The target is a bacterial transcriptional regulator of the LysR family, and the chain used here may represent a single domain of it. Its site is a largely helical surface that mixes nonpolar side chains with charged and polar ones.

Target sequence: MRLRYIELFHAVLSTGSLTGAANLLNISQPAASKALQQAESHLGFPLFSRVRGRLQPTQQALLMRHHIDRIMQEMYDLQRLSANITRPE

Starting nanobody: QVQLQESGGGLVQAGGSLRLSCAVSGSVSKAIIMDWYRQAPGKQRELVASLLSNGVTNYADSVKGRFTITRDNAKNTVYLQMNSLKPEDTAVYYCHAIDYSRGNRPFGGFYWGQGTQVTVSS

Computed backbone of the complex, before any changes:
């Protein structure tokens, strides 16, 4: 499991589309689509499915949500700590 | 910078209903995700319902058809309507928010409320 896959999952979840996720991560949509396919292949199950043309997280993805959110929160907390080391408040 | 305050918990008989509220204060972006989690004693915290920034809702299988997440933007409040409650729904329910900064600002944050107890008696 690569951190890049977790970031991509969270970006798709947050924006509701591969296009939105690509914009958020500053990559092309084909690159985002390929990375999602690689993540799902690595996991052995889908993270998203299309329901009436819209991406929705699968139940397996929802079971992972708490852990994914914690990983992302720790990343953000580390980034905040790094900024505060250079500009203490 | 975001504060979440849950309310509406309490004791209810099985088959009953409750509506939880989560008041959101502070600076929030429009790209906010609002969630409800719950944690029963001795169990891991689990996602119950999620309302994505584009309006899409998601529910855990254990609550589908019984729980509904909604948002009142005018009141800056998120609700969880819980119907057909079962004793296994007994838990502390937490409001959770993910607030993304857009553009050229640092990342937003992840925020938790302090929780509200829901107890469903048989």
């Amino acid at each position: 499991m690569r951190l890049r896959y977790i970031e991509l999952f969270h970006a798709v979840l947050s924006t509701g589309s591969l296009t939105g996720a690509a914009n958020l991560l500053n990559i092309s949509q084909p690159a985002a689509s390929k990375a999602l396919q690689q993540a799902e292949s690595h996991l052995g199950f889908p993270l998203f499915s299309r329901v009436r043309g819209r991406l929705q997280p699968t139940q397996q993805a929802l079971l992972m949500r708490h852990h994914i959110d914690r990983i992302m929160q720790e990343m953000y907390d580390l980034q905040r700590l790094s900024a505060n080391i250079t500009r203490p408040e | 910078q975001v504060q979440l305050q849950e309310s509406g918990g309490g004791l209810v008989q099985a088959g009953g209903s409750l509506r939880l509220s989560c008041a959101v204060s502070g600076s929030v972006s429009k790209a906010i995700i609002m969630d409800w989690y719950r944690q029963a004693p001795g169990k891991q915290r689990e996602l119950v319902a999620s309302l994505l920034s584009n309006g899409v809702t998601n529910y855990a299988d254990s609550v589908k058809g019984r729980f509904t997440i909604t948002r009142d933007n005018a009141k800056n409040t998120v609700y969880l309507q819980m119907n057909s409650l079962k004793p296994e729904d007994t838990a502390v329910y937490y409001c959770h928010a993910i607030d993304y900064s857009r553009g050229n600002r640092p990342f937003g944050g992840f925020y938790w409320g302090q929780g509200t107890q829901v107890t469903v008696s048989s």

Residues are numbered sequentially along each chain, not by an antibody scheme. All structures and effects on binding described here are computed predictions, not measurements.

Initially, the binder's D35 forms a salt bridge with target R65, which also hydrogen-bonds to binder S50. Binder I33 and L52 cover target L13, framework residues lie against target L62 and H66, and CDR3 reaches target H10, S14, M72, Q73 and Y76. Each trial makes one or more swaps in the template, the best design so far.

The first trial combines D35L, S50H, S53T and Y59H, and is predicted to destabilize the complex greatly. The variant cannot be placed reliably on the target, so only the old contacts offer clues. Leucine cannot reproduce the salt bridge to target R65, and histidine may be too bulky to replace serine beside that arginine. The other swaps alter residues that bond to target S14 and Q59, so the cause may be shared.

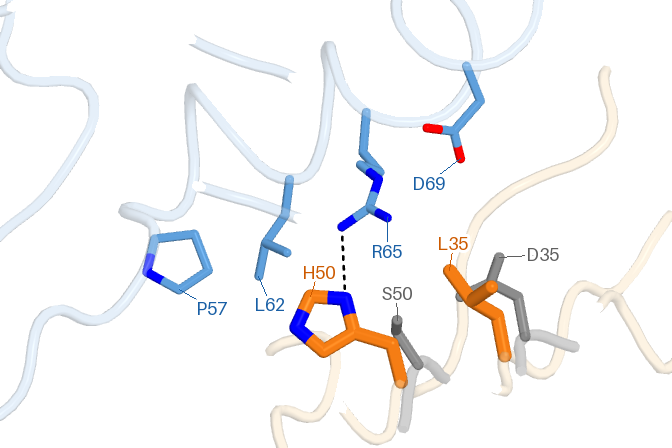
Binder swaps S50H and D35L beside target P57, L62, R65 and D69, with old side chains gray, new ones orange and target residues blue. Dashes in these pictures mark polar contacts in a single prediction; some don't hold up in repeat predictions, and the text doesn't count them.

With G109K alone, predicted target engagement improves greatly, and the variant becomes the template. The CDR3 glycine has no consistent partner, and the lysine only grazes target Y76, which hardly explains the gain. Elsewhere, however, binder H96 gains contact with target D69, Y100 with target A11, and R102 with the backbone of target N23. Replacing a flexible glycine may favor a loop shape that fits the site better.

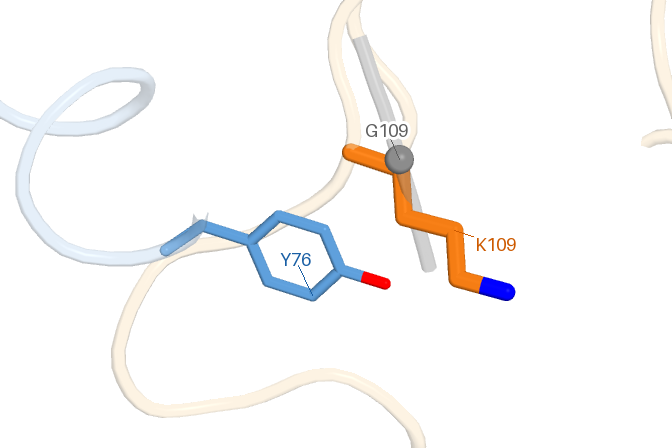
Binder swap G109K beside target Y76.

Together, N58Y, I98L, R102K and G108A are expected to be highly detrimental to binding. In CDR2, Y58 retains target P57 and L62 and adds L13, while in CDR3, L98 still meets target H10 and A108 makes only glancing contact. K102 loses the arginine's hold on target N23 and L24, and binder V56 and H96 also lose contacts. These losses may outweigh whatever the larger ring at 58 adds.

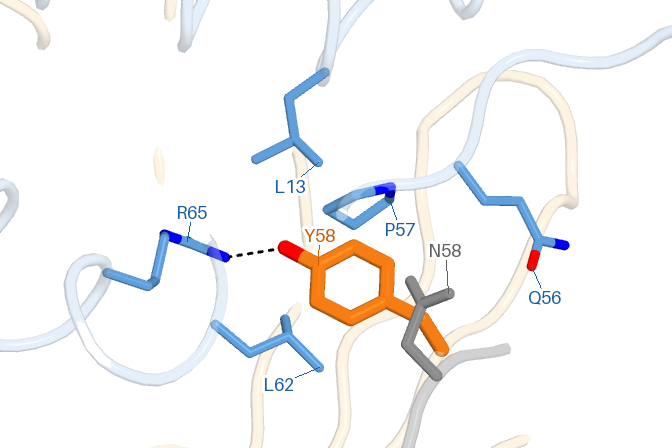
Binder swap N58Y among target L13, Q56, P57, L62 and R65.

What D35E, Y100N, S101E and G108D do to predicted binding is weaken it severely. No dependable model of the complex emerges. Asparagine lacks the ring that Y100 lays against target H10, A11, S14 and L24, and glutamate lengthens the side chain paired with target R65. The new negative charges in CDR3 may also suit a site containing target E7 and D69 poorly.

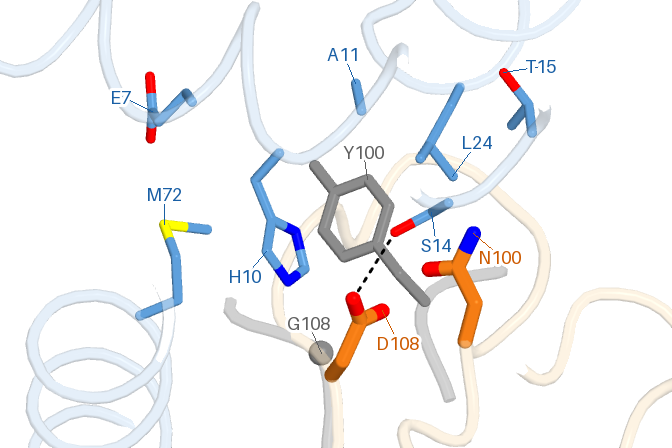
Binder swaps Y100N and G108D with target E7, H10, A11, S14, L24 and M72.

After D99A, F107Y, G108A and F110N, the binder is predicted to bind more tightly, and all four enter the template. Y107 preserves the phenylalanine's packing against target M72, M75, Y76 and Q79 while adding a hydrogen bond to target E7, as its hydroxyl allows. N110 gives up target H10 and M72 but hydrogen-bonds to target Q73 and the backbone of D69. A99 has no regular partner and A108 only brushes the surface. The new polar bonds are a plausible explanation, although no swap is tested separately.

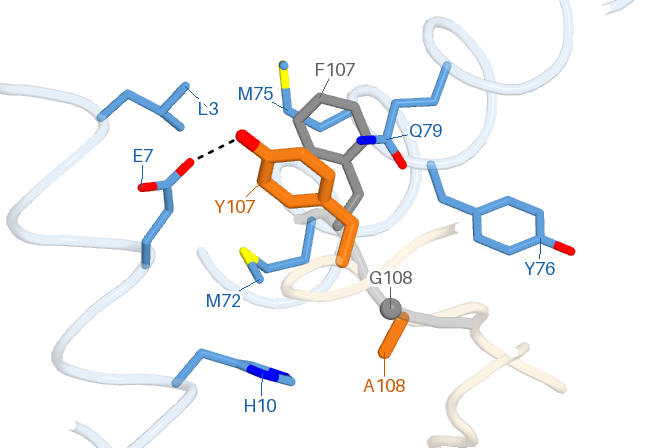
Binder swaps F107Y and G108A with target E7, H10, M72, M75, Y76 and Q79.

L52Q probably impairs binding severely, according to the prediction. In the template, this CDR2 leucine makes a hydrophobic contact with target L13. The glutamine instead hydrogen-bonds to target Q73, and the whole binder sits differently. Because this is the only swap, it suggests that nonpolar packing at position 52 helps set the binder's orientation.

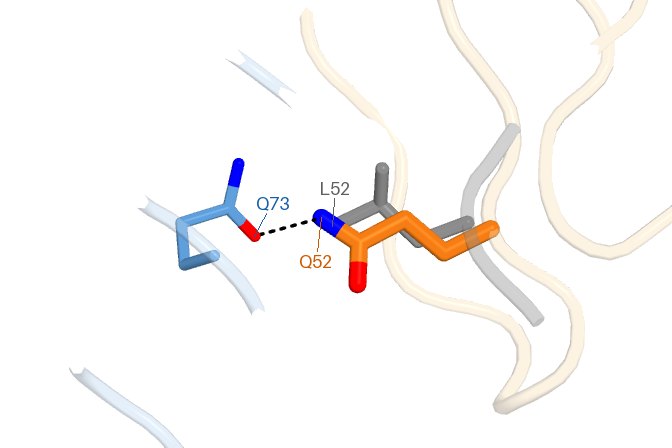
Binder swap L52Q with target Q73.

Y100L is predicted to destabilize the complex markedly. The template's tyrosine hydrogen-bonds to target S14 and rests against S14 and L24, whereas leucine maintains no contact. Binder P106 also loses its packing against target E7. Hydrophobicity alone therefore seems insufficient at this CDR3 position, where the reach of the ring and its polar tip may both matter.

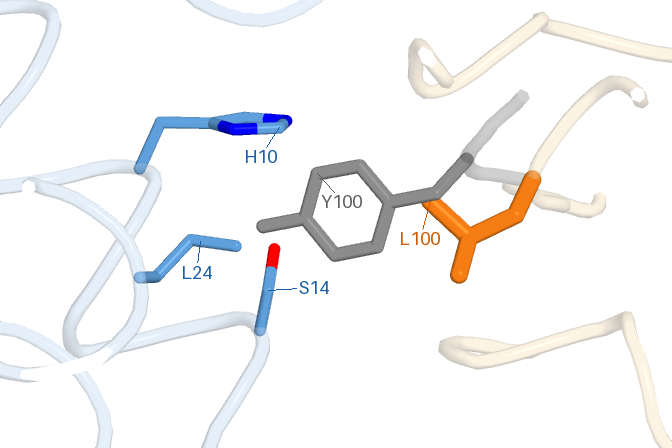
Binder swap Y100L beside target H10, S14 and L24.

With G55A, S101G, Y107K and A108F, modelled target engagement falls far below that of the template. The binder adopts another orientation, in which K107 keeps none of the tyrosine's contacts and F108 lies against target M75, Y76 and Q79 instead. G101 loses the serine's contact with target Y76, and A55 has no lasting partner. A flexible, charged lysine is plausibly a poor match for the methionine-rich patch, and a ring next door does not rescue this combination.

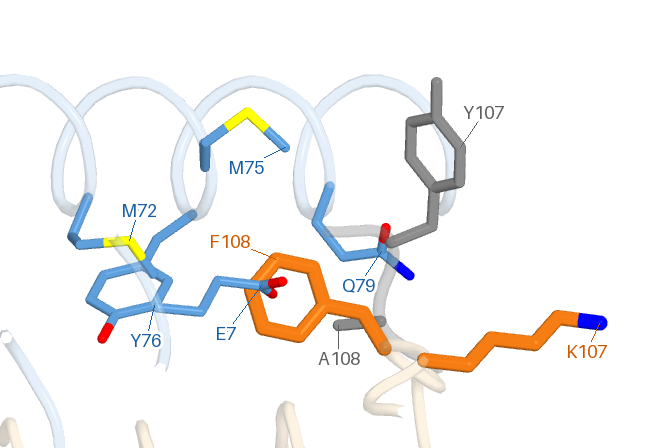
Binder swaps Y107K and A108F with target E7, M72, M75, Y76 and Q79.

Relative to the template, I32N, V56D and Y107W are expected to be very harmful to binding. The variant's placement is too uncertain for new contacts to be read. The first two swaps put polar groups where aliphatic side chains meet target S14 (from I32) and target R54 and Q56 (from V56). Tryptophan keeps position 107 aromatic, but is larger and lacks the hydroxyl suited to target E7. Any of these could contribute.

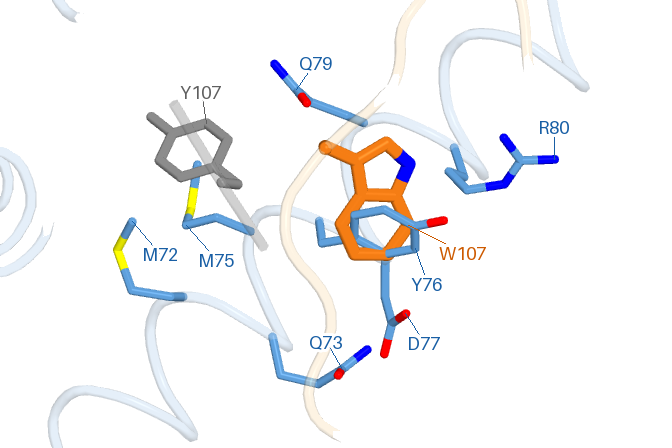
Binder swap Y107W with target M72, Q73, M75, Y76 and Q79.

The computed effect of Y100Q, S101T, R105N and N110I is to weaken binding sharply. Again, no reliable arrangement is found. Isoleucine cannot form the side-chain hydrogen bonds that N110 makes with target D69 and Q73, and glutamine removes the ring lying against target S14 and L24. These seem likelier causes than the conservative swap at 101 or the loss of R105, which only skims the target.

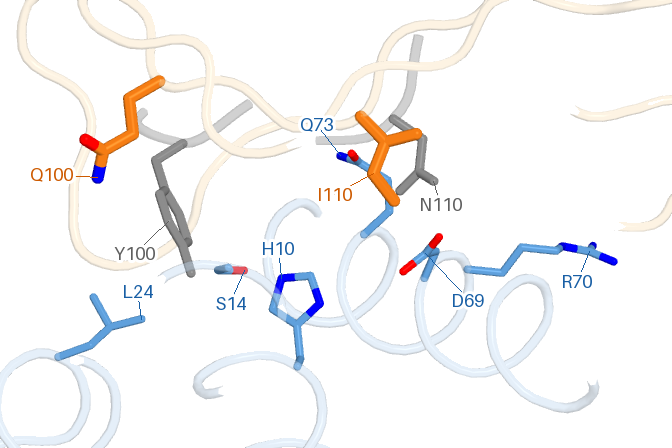
Binder swaps N110I and Y100Q with target H10, S14, L24, D69, R70 and Q73.

After L52W, V56E and P106H, the binder is predicted to bind much more loosely. It shifts on the target, with W52 against target Q73 and Y76 rather than L13. H106 meets target R4 and I27 in place of the proline's E7 and L25. E56 loses the valine's packing on target R54 and Q56, and forms no steady salt bridge despite its complementary charge. As with L52Q, losing the leucine accompanies reorientation, although here other swaps may share responsibility.

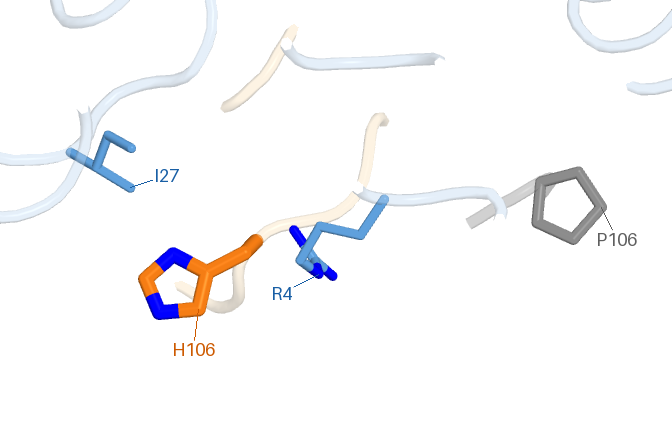
Binder swap P106H with target R4 and I27.

A31N, N58A and R105S probably improve binding, as modelled, and are carried into the template. A58 keeps the asparagine's packing against target P57 and L62, a nonpolar pair that may suit a methyl group, and neighboring binder T57 gains a backbone hydrogen bond to target Q56. N31 and S105 touch the target only lightly. Binder Y59 and D61 each lose a hydrogen bond to target Q59, and N104 leaves target Y76, so the contacts do not fully explain the gain.

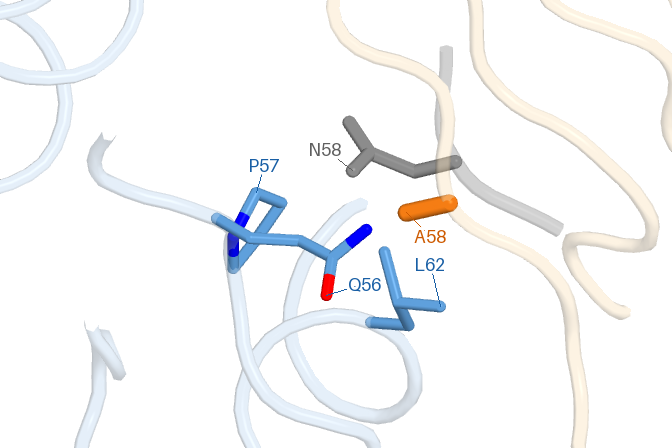
Binder swap N58A beside target Q56, P57 and L62.

The combination of S53G, N54T, P106G and Y107G is predicted to destabilize the complex. The swapped CDR2 residues behave much as before, with T54 keeping a backbone bond to target R54. In CDR3, the glycines give up target E7, L25 and Q79 and retain only faint contact with target M72, M75 and Y76. Lost packing and a more flexible loop may outweigh the hydrogen bonds regained at target Q59.

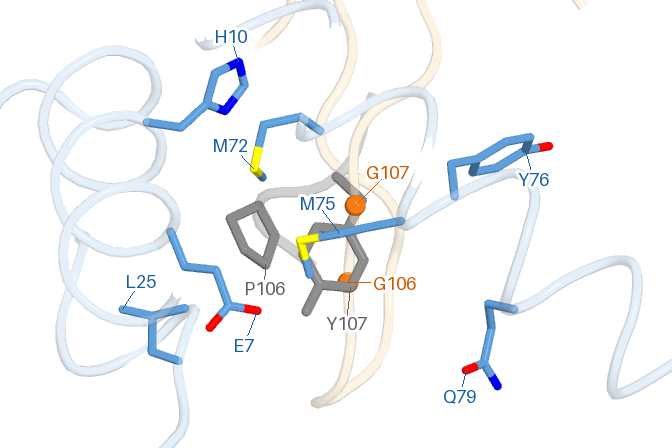
Binder swaps Y107G and P106G with target E7, L25, M72, M75, Y76 and Q79.

With L52F, I98R, N104F and P106F, predicted target engagement is greatly reduced. The model settles on no trustworthy complex. Every swap adds bulk: phenylalanines replace residues facing target L13, L24, E7 and L25, and arginine replaces the isoleucine against target H10 and D69. Crowding is a reasonable inference, though it cannot be traced to one position.

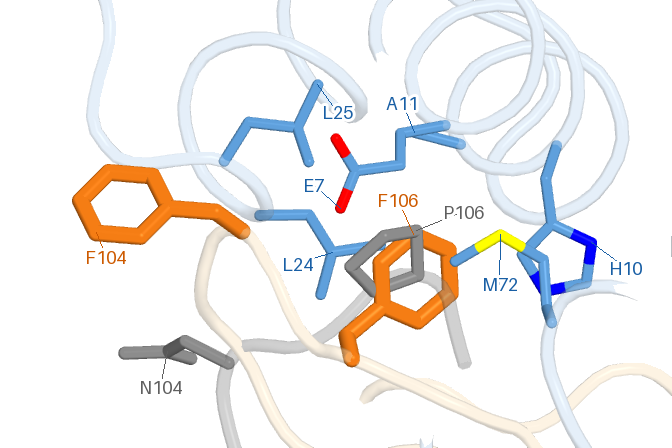
Binder swaps P106F and N104F with target E7, H10, A11, L24, L25 and M72.

N31Y, S53G, T57W and I98P are together expected to be strongly detrimental to binding. W57 gains broad contact with target L13, G16, L55, Q56 and P57, while Y31 and G53 have no stable partners. However, binder L52 leaves target L13, binder L47 and S50 lose target R65, and P98 gives up target H10 and D69. The tryptophan may displace established contacts, or the proline may distort the base of CDR3.

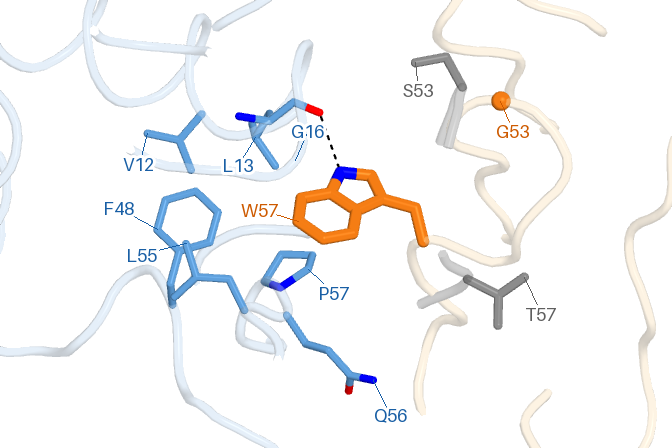
Binder swaps T57W and S53G with target L13, G16, L55, Q56 and P57.

What S50K, S101T and P106D do to modelled binding is weaken it greatly. No credible placement remains. Lysine puts a positive charge where serine bonds to target R65, and aspartate puts a negative one where proline rests on target E7 and L25. Repulsion between like charges could operate at either place, whereas S101 has little contact to lose.

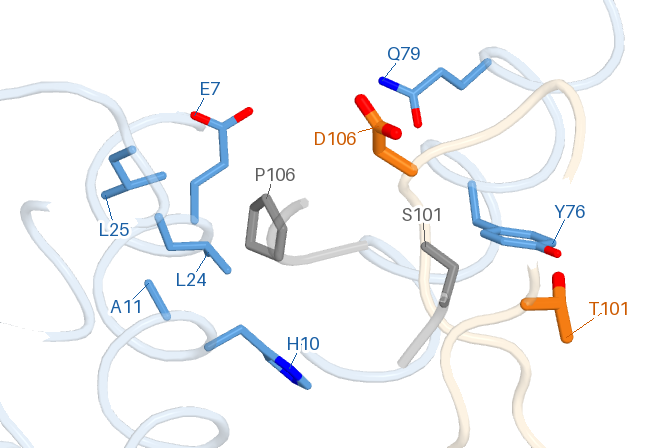
Binder swaps P106D and S101T with target E7, H10, L24, L25, Y76 and Q79.

The best design overall is the template from the twelfth trial, which carries A31N, N58A, D99A, R105S, F107Y, G108A, G109K and F110N. Its interface is modelled with confidence, and it is predicted to bind far better than the starting nanobody.

Final sequence: QVQLQESGGGLVQAGGSLRLSCAVSGSVSKNIIMDWYRQAPGKQRELVASLLSNGVTAYADSVKGRFTITRDNAKNTVYLQMNSLKPEDTAVYYCHAIAYSRGNSPYAKNYWGQGTQVTVSS

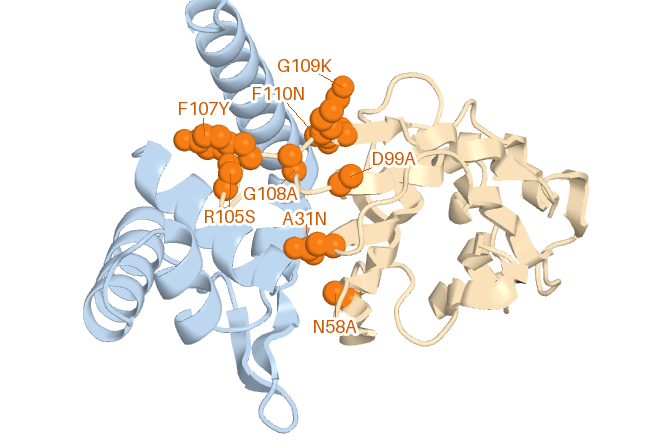
The whole final complex, with the target pale blue, the binder pale orange and side chains that differ from the start as orange spheres.

Against this target, the predictions favor a binder whose CDR3 combines packing with hydrogen bonds. They prefer tyrosine at 100, against target H10 and S14, and lysine over glycine at 109, both supported by single swaps. Combined swaps point to tyrosine at 107, spanning target E7 and the M72, M75 and Y76 patch, asparagine at 110 for target D69 and Q73, and retention of I98 and P106.

Outside CDR3, the clearest preference is for leucine at 52, against target L13. The favored designs also keep D35 and S50 as acidic and small polar partners for target R65, V56 against target R54 and Q56, and the untested framework residues Y37, L47 and W112 around target L62 and H66. Alanine suffices at 58. The predictions argue against removing either CDR3 tyrosine or making position 52 polar and, more tentatively, against adding bulk to established contacts or placing like charges beside target R65 and E7.